The surface this binder covers on L-2-amino-thiazoline-4-carboxylic acid hydrolase, from Thermofilum, spans helices, neighbouring strands and a few loops. It mixes greasy and aromatic side chains with charged ones.

Target sequence: MTCVSEDFLARIISILYQKLTLSAGQIAIASRVLAQEAFEEKAKEGKRSLDEAIRLATHYLGVSAEYSKENDALKISISPKQNVCPLQEICPLPFFYSEAINLLSEWKSYPIRSSNNKLVETSSGKCFFQLRLYGD

The starting design is a helical minibinder of 66 residues: SRERYVEDLIEHQPRNPDDAFELLYQLMRVNGIEPTAAQLADVAALVKARGLSPEGLREIYRELVN

The predicted pose of the binder on its target:
Amino acid sequence: MTCVSEDFLARIISILYQKLTLSAGQIAIASRVLAQEAFEEKAKEGKRSLDEAIRLATHYLGVSAEYSKENDALKISISPKQNVCPLQEICPLPFFYSEAINLLSEWKSYPIRSSNNKLVETSSGKCFFQLRLYGD
Amino acid sequence: SRERYVEDLIEHQPRNPDDAFELLYQLMRVNGIEPTAAQLADVAALVKARGLSPEGLREIYRELVN
């Protein structure tokens, strides 16, 4: 439990990025560290399916997610708790999901940018991103 | 395999220094290295000095894991 809303924290991060020295790379690394902390105990239980890893990450975030796998691309769509995501260009989610998948499943993954060179696309209140999957 | 994953990331062609910085963090992690703040500062400096090409990234990777 925190004394502040998720929106307040997202706005603070955005200000640190825009007005101070916080970098997008640092946000991405922080996202991976958070996933490492969140899933270290479950990772010790053994590897699970891609589906289960995604469900665990989604459950941790408290969001609704849909995904599809096309060849080696995993496309994930997130419906956030609120209809607006203030972090868009510095969104931590692609790196959080990537780390969760790497830790919890047999798959390795890495975020890929869209054809518009964006890490995350937004449309109709949803956030979309892609990971490249590397099998066994 | 780890080797294929590492090679693909080296060939990833990051668009900017921040992408390269995180990518190199991931390469360190794959090798079992948990970077300290000082090591991350070194990575940032190496990215600036060596650029974002696969050749530059491979040189940095070798320095970080040796």

The binder's first helix lies against the target's strands, around Tyr110 and Tyr134. Its second helix also reaches Tyr110 and runs across the target's Ile29, Arg32 and Gln36. All structures and binding effects here are computed estimates, which only experiments could confirm.

Each step alters the reference, meaning the best design so far, and is compared with it. The starting design is the first reference.

## Step 1: Positions 19 and 25

Is changing Asp19 to Gln and Tyr25 to Phe affinity-enhancing, affinity-reducing or affinity-neutral?

Prediction: Strongly affinity-reducing.

In the reference, Asp19 forms a salt bridge with target Arg113, while Tyr25 rests on target Ile29 and Arg32 and hydrogen-bonds to Gln36. Gln removes the charge and Phe the hydroxyl. Either loss could matter, but the variant cannot be placed reliably on the target, so its contacts are unknown. Neither change is kept.

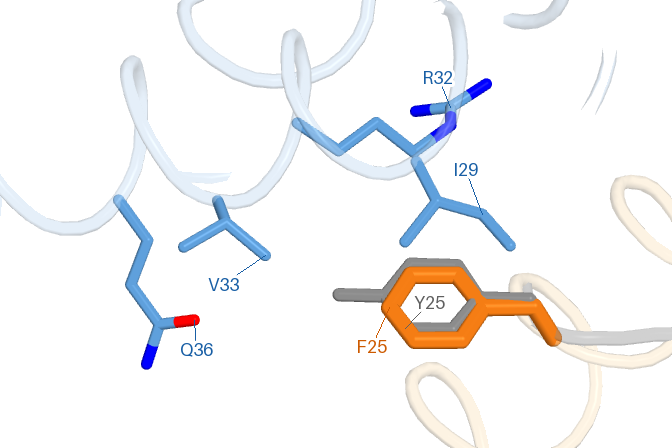
Tyr25 to Phe near target Ile29, Arg32 and Gln36, with the old side chain in gray, the new one in orange and target residues in blue. Only one of the repeated predictions is pictured each time, with dashes for its possible hydrogen bonds; the text follows the consensus of the predictions, so the two can differ.

## Step 2: Positions 9 and 26

True or false: Leu9 to Glu with Gln26 to Arg changes binding very little.

Prediction: False; binding deteriorates sharply.

Both original residues touch target Tyr110, and Gln26 also hydrogen-bonds to target Arg32. No dependable binding arrangement emerges for the variant. Plausibly, Glu is a poor substitute for a greasy contact, or the new Arg repels the target's arginine. The reference stands.

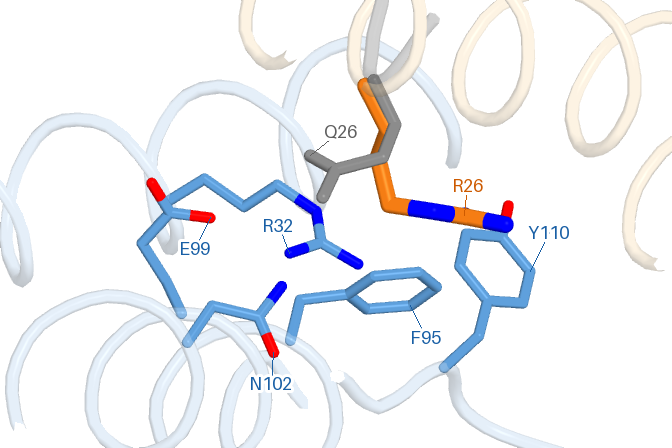
Gln26 to Arg, with the variant overlaid on the earlier design's pose, near target Arg32, Glu99 and Tyr110.

## Step 3: Positions 23 and 26

Is Leu23 to Phe with Gln26 to Glu neutral as far as binding goes?

Prediction: No, it's detrimental.

Leu23 and Gln26 sit a turn apart on the binder's second helix, both against target Tyr110. Phe adds bulk, and Glu adds a negative charge in the neighbourhood of target Glu99. Either might be unwelcome, though the variant's position is too uncertain to say. Both are dropped.

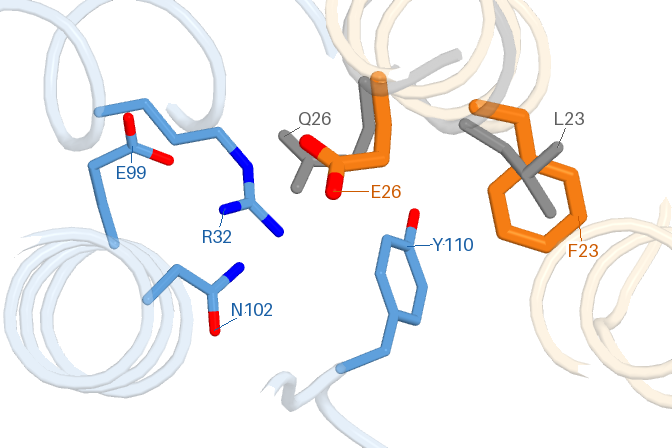
Gln26 to Glu and Leu23 to Phe, with target Arg32, Glu99, Asn102 and Tyr110.

## Step 4: Positions 12 and 22

Would you rate His12 to Tyr with Glu22 to Asp as positive, negative or null for affinity?

Prediction: Negative, most likely.

Glu22 is central to the interface. It nestles against target Ala28, Ile29 and Phe95, forms a salt bridge with Arg32 and hydrogen-bonds to Tyr110. Asp keeps the charge but is one carbon shorter and may not reach those partners. However, the binder's His12 also touches that tyrosine, and the variant has no trustworthy placement, so the cause stays open. The reference is unchanged.

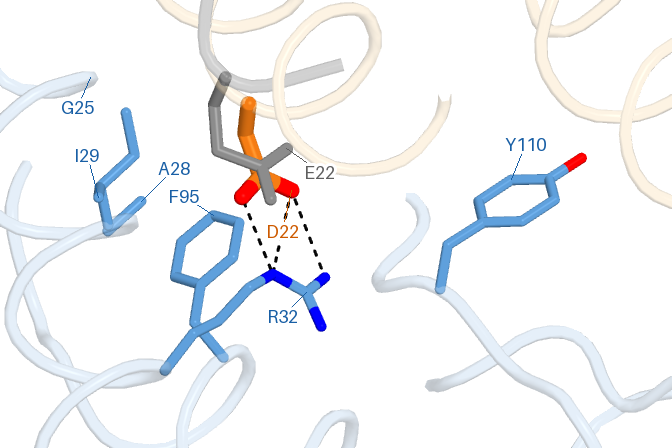
Glu22 to Asp among target Ala28, Ile29, Arg32, Phe95 and Tyr110.

## Step 5: Positions 15 and 57

If you tried Arg15 to Gln and Leu57 to Ile, what would you anticipate for binding?

Prediction: An improvement.

Arg15, in the loop after the binder's first helix, hydrogen-bonds to target Asn117. Gln15 instead lies against target Arg113, and removing a positive charge near that arginine may ease repulsion. Elsewhere, binder Arg29 loses its contact with target Gln36. Position 57, in the fourth helix, has no lasting target contact in either form, but could contribute through the fold. Both changes enter the reference.

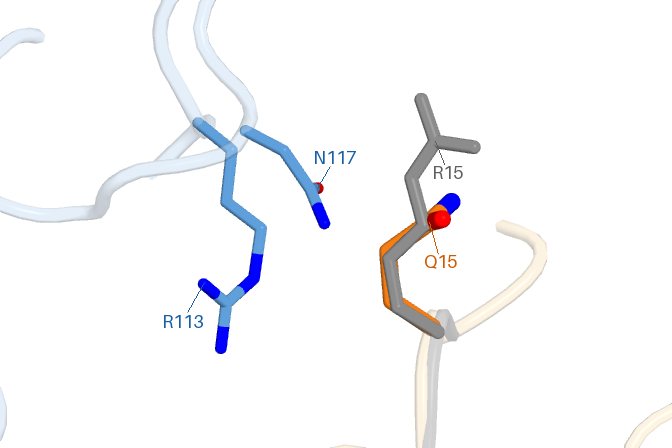
Arg15 to Gln beside target Arg113 and Asn117.

## Step 6: Positions 5 and 15

Does Tyr5 to Ser with Gln15 to Lys enhance affinity, reduce it or leave it alone?

Prediction: It reduces affinity greatly.

Tyr5, on the first helix, lies against target Lys108 and Tyr134 and hydrogen-bonds to the backbone of Ser109. Ser is probably too small to do both jobs, while Lys returns a positive charge to the vicinity of target Arg113. These are inferences, since the modelled complex is unreliable. Neither change survives.

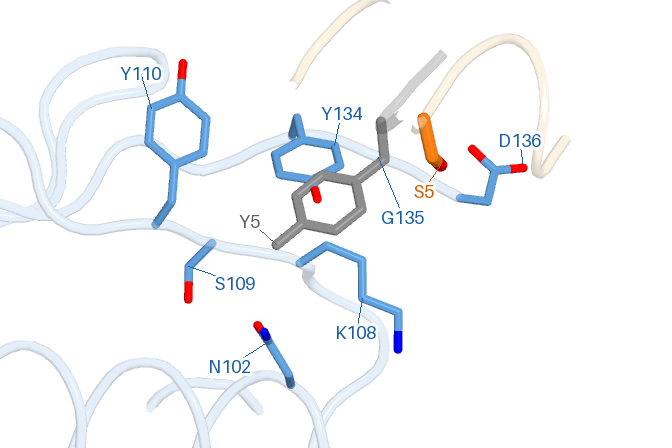
Tyr5 to Ser, with target Lys108, Ser109 and Tyr134.

## Step 7: Position 26

True or false: Gln26 to Asp makes little difference to binding.

Prediction: False; binding weakens.

Asp keeps Gln's contacts with target Arg32 and Tyr110, and turns the hydrogen bond to Arg32 into a salt bridge. But it also sits close to the target's negatively charged Glu99. That repulsion, along with the cost of taking a charge out of water, may outweigh the new pairing. The reference keeps Gln.

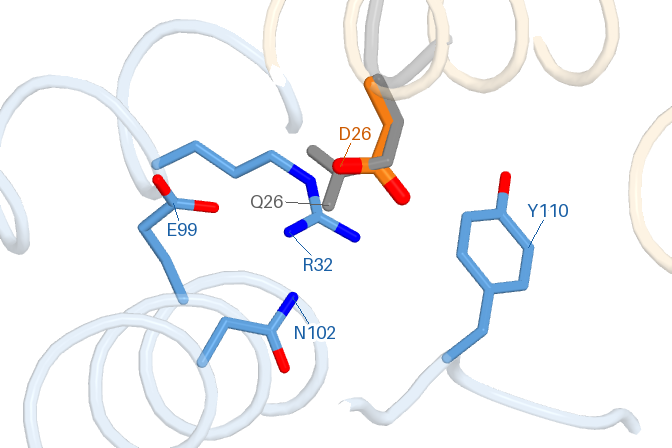
Gln26 to Asp near target Arg32, Glu99 and Tyr110.

## Step 8: Positions 19 and 22

Is Asp19 to Gln with Glu22 to Arg a neutral move for binding?

Prediction: No, it's highly detrimental.

These two binder acids pair with target Arg113 and Arg32, respectively. The changes remove both negative charges and put a long, positive side chain where Glu22 fits. A charge mismatch is a reasonable explanation, although no convincing bound structure is available to check it. Both are discarded.

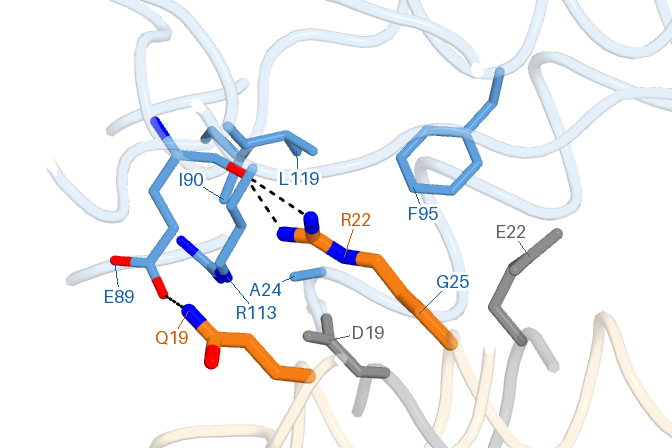
Glu22 to Arg and Asp19 to Gln, with target residues including Glu89, Phe95 and Arg113.

## Step 9: Positions 21 and 47

How does Phe21 to Leu with Val47 to Ile rate for affinity: positive, negative or null?

Prediction: Most likely positive.

Phe21 touches target Gly25 and Ile29, whereas the smaller Leu touches only Ile29. Position 47, in the binder's third helix, makes no persistent target contact before or after, yet Leu40 on that helix now reaches target Ile29 too. The pair may let the helices settle more snugly around this hydrophobic spot. Neither change can be credited alone, and both are carried forward.

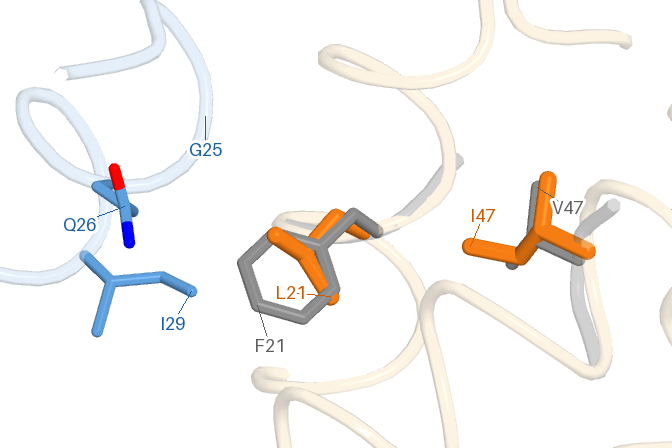
Phe21 to Leu and Val47 to Ile, with target Gly25, Gln26 and Ile29.

## Step 10: Positions 4 and 23

What would you expect Arg4 to Lys and Leu23 to Ile to do to binding?

Prediction: A steep decline.

Arg4 has no stable target contact, and Lys only grazes target Tyr134. Ile23 meets target Tyr110, as Leu does. Elsewhere, binder Glu22 loses its contact with target Ile29, binder Asp18 shifts from target Gly25 toward Ser23 and Ala24, and binder Tyr5 gains a hydrogen bond to target Asn102.

Ile branches close to the backbone and may disturb the second helix, but these contacts do not explain so large a drop. The pair is rejected.

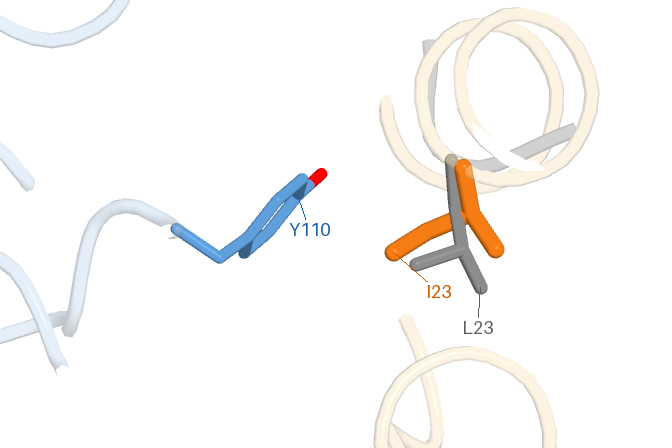
Leu23 to Ile beside target Tyr110.

## Step 11: Position 26

How would you categorise Gln26 to Val: affinity-enhancing, affinity-reducing or affinity-neutral?

Prediction: Affinity-enhancing.

In the current reference, Gln26 touches target Arg32 and Tyr110 without its earlier hydrogen bond. Val retains only the Arg32 contact. A compact, uncharged side chain may suit the arginine's hydrocarbon stem without burying an unpaired polar group or, like Asp, opposing target Glu99. Binder Tyr5 also gains a hydrogen bond to target Asn102, though step 10 shows that this bond is no guarantee of improvement. Val26 joins the reference.

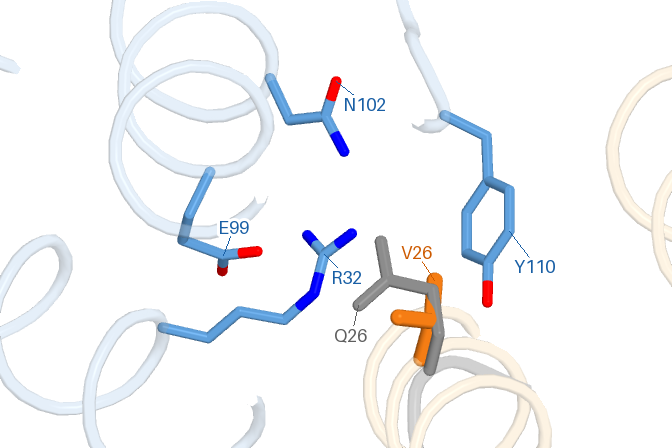
Gln26 to Val near target Arg32, Glu99, Asn102 and Tyr110.

## Step 12: Positions 8 and 12

True or false: Asp8 to Pro with His12 to Leu leaves binding much as it is.

Prediction: True.

Both replacements keep the old contacts, position 8 with target Tyr134 and position 12 with target Tyr110, although binder Gln15 slips off target Arg113. Proline often disrupts helices, yet this pair in the first helix shows no clear net cost. With no clear gain either, the reference stays.

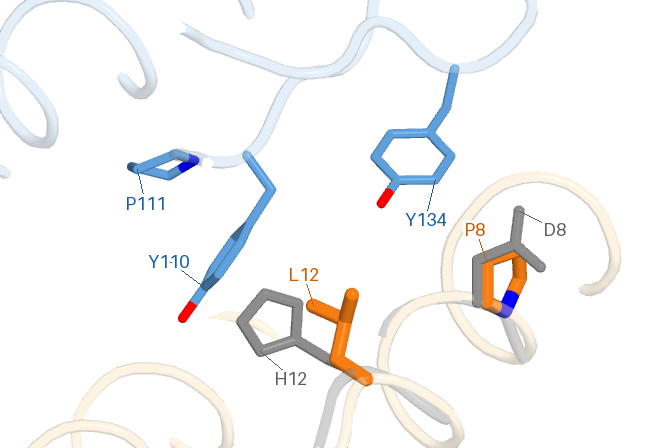
His12 to Leu and Asp8 to Pro, with target Tyr110, Pro111 and Tyr134.

## Step 13: Positions 12 and 21

As far as binding goes, is His12 to Asp with Leu21 to Tyr neutral?

Prediction: No, it's harmful.

Asp12 gives up target Tyr110 for a salt bridge with Arg132 and a hydrogen bond to Tyr134, which binder Leu9 now touches as well. Tyr21 covers target Gly25 and Ile29, as Phe does in the starting design, and binder Leu40 loses its contact with Ile29. This hints that a ring at 21 crowds out the third helix, but leaving target Tyr110 could also be costly. Neither change is adopted.

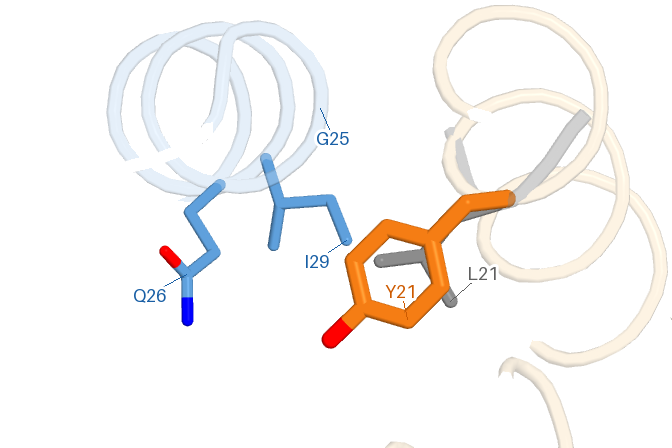
Leu21 to Tyr beside target Gly25, Gln26 and Ile29.

## Step 14: Positions 23 and 36

Is Leu23 to Gln with Thr36 to Ser positive, negative or null for affinity?

Prediction: Probably negative.

Gln23 still lies against target Tyr110, and binder loop position 36 has no regular target contact either way, so the contacts offer little explanation. A polar amide may be a poorer partner for the ring than Leu is, though an effect from the loop cannot be excluded. The reference holds.

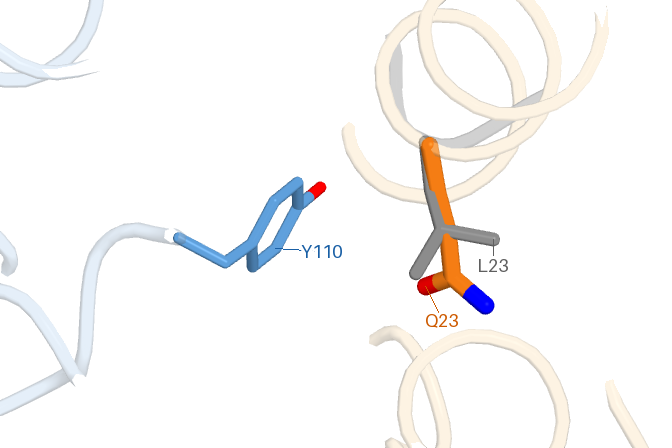
Leu23 to Gln next to target Tyr110.

## Step 15: Position 12

If you changed His12 to Lys, what would happen to binding?

Prediction: Essentially no change.

Lys takes over the contact with target Tyr110, presumably using its long hydrocarbon stem. Binder Asp8 gains a salt bridge with target Arg132, while binder Gln15 loses touch with target Arg113. As in step 12, a different side chain seems acceptable here when it still meets the tyrosine. His12 remains.

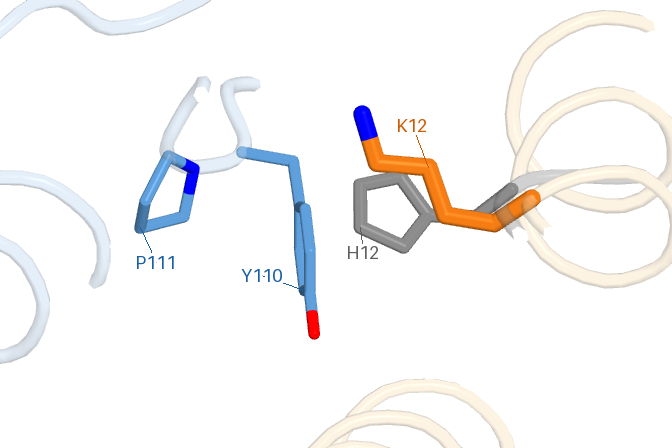
His12 to Lys, with target Tyr110 and Pro111.

## Step 16: Positions 5 and 29

Which describes Tyr5 to Met with Arg29 to Gln: affinity-enhancing, affinity-reducing or affinity-neutral?

Prediction: Affinity-reducing, by a wide margin.

Met5 preserves the packing against target Lys108 and Tyr134 but loses the hydrogen bonds to Asn102 and the Ser109 backbone. Binder Arg29 leans on target Gln36 and forms a salt bridge with Glu99, whereas Gln only brushes them. Binder Asp8 gains a hydrogen bond to target Tyr134, and binder Asp18 loses one to the target's Gly25 backbone. The lost polar links probably explain the drop, in unknown shares. Both changes are set aside.

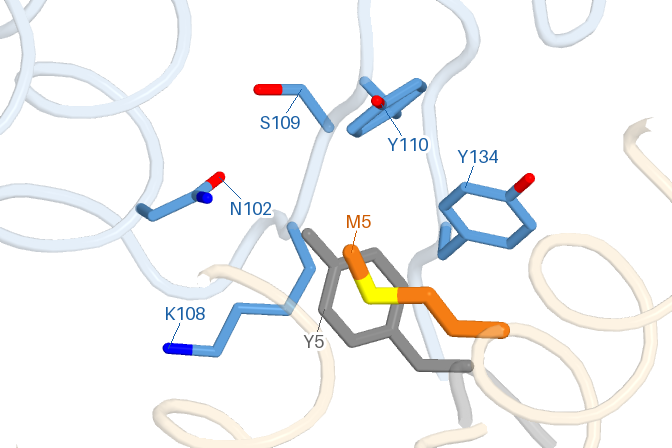
Tyr5 to Met among target Asn102, Lys108, Ser109 and Tyr134.

## Step 17: Positions 8 and 25

True or false: Asp8 to Leu with Tyr25 to Glu hardly affects binding.

Prediction: False; binding deteriorates severely.

Asp8 touches target Tyr134, while Tyr25 spans target Ile29, Arg32 and Gln36. Glu lacks the broad ring and would bring a charge beside the greasy isoleucine. That makes it a plausible culprit, but Leu8 is not tested alone and the variant's placement is uncertain. Neither is retained.

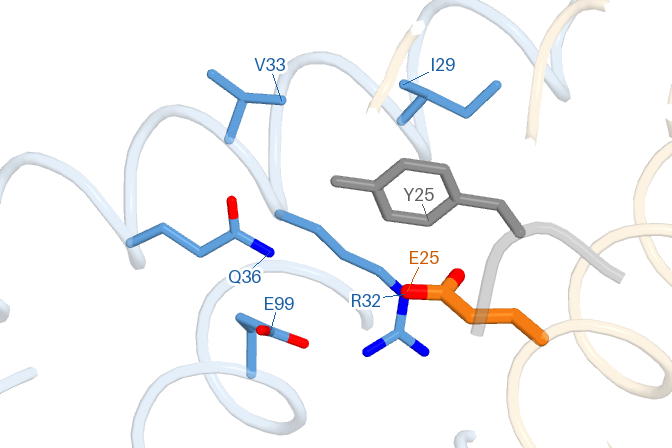
Tyr25 to Glu near target Ile29, Arg32, Gln36 and Glu99.

## The resulting design

The best design is the reference from step 11, predicted to bind far better than the start. It carries Arg15 to Gln, Phe21 to Leu, Gln26 to Val, Val47 to Ile and Leu57 to Ile.

Final sequence: SRERYVEDLIEHQPQNPDDALELLYVLMRVNGIEPTAAQLADVAALIKARGLSPEGIREIYRELVN

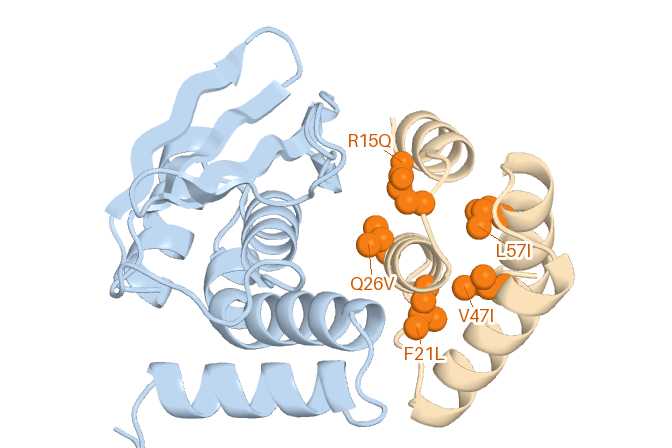
The whole final complex, with the target in pale blue, the binder in pale orange and side chains that differ from the start as orange spheres.

## What this target wants

The predictions favor a binder whose charges meet specific partners: Glu22 with target Arg32, Asp19 with target Arg113, and Arg29 with target Glu99. They also favor tyrosines at binder positions 5 and 25, each combining ring packing with hydrogen bonding, and leucines at 9 and 23 against target Tyr110. Every variant that replaces one of these fares worse, although always with a second change alongside.

Around those anchors, the favored side chains are modest and uncharged: Gln15 beside target Arg113, Leu21 and Leu40 on target Ile29, and Val26 against target Arg32. Only Val26 has its predicted benefit shown in isolation. Binder position 12 is more forgiving, with His, Leu and Lys all able to meet target Tyr110.

The predictions argue against a charge at binder position 26, even one that makes a salt bridge. More tentatively, they discourage a positive charge at 15, an aromatic ring at 21, a shorter or oppositely charged residue at 22, and even a seemingly conservative replacement for Leu23.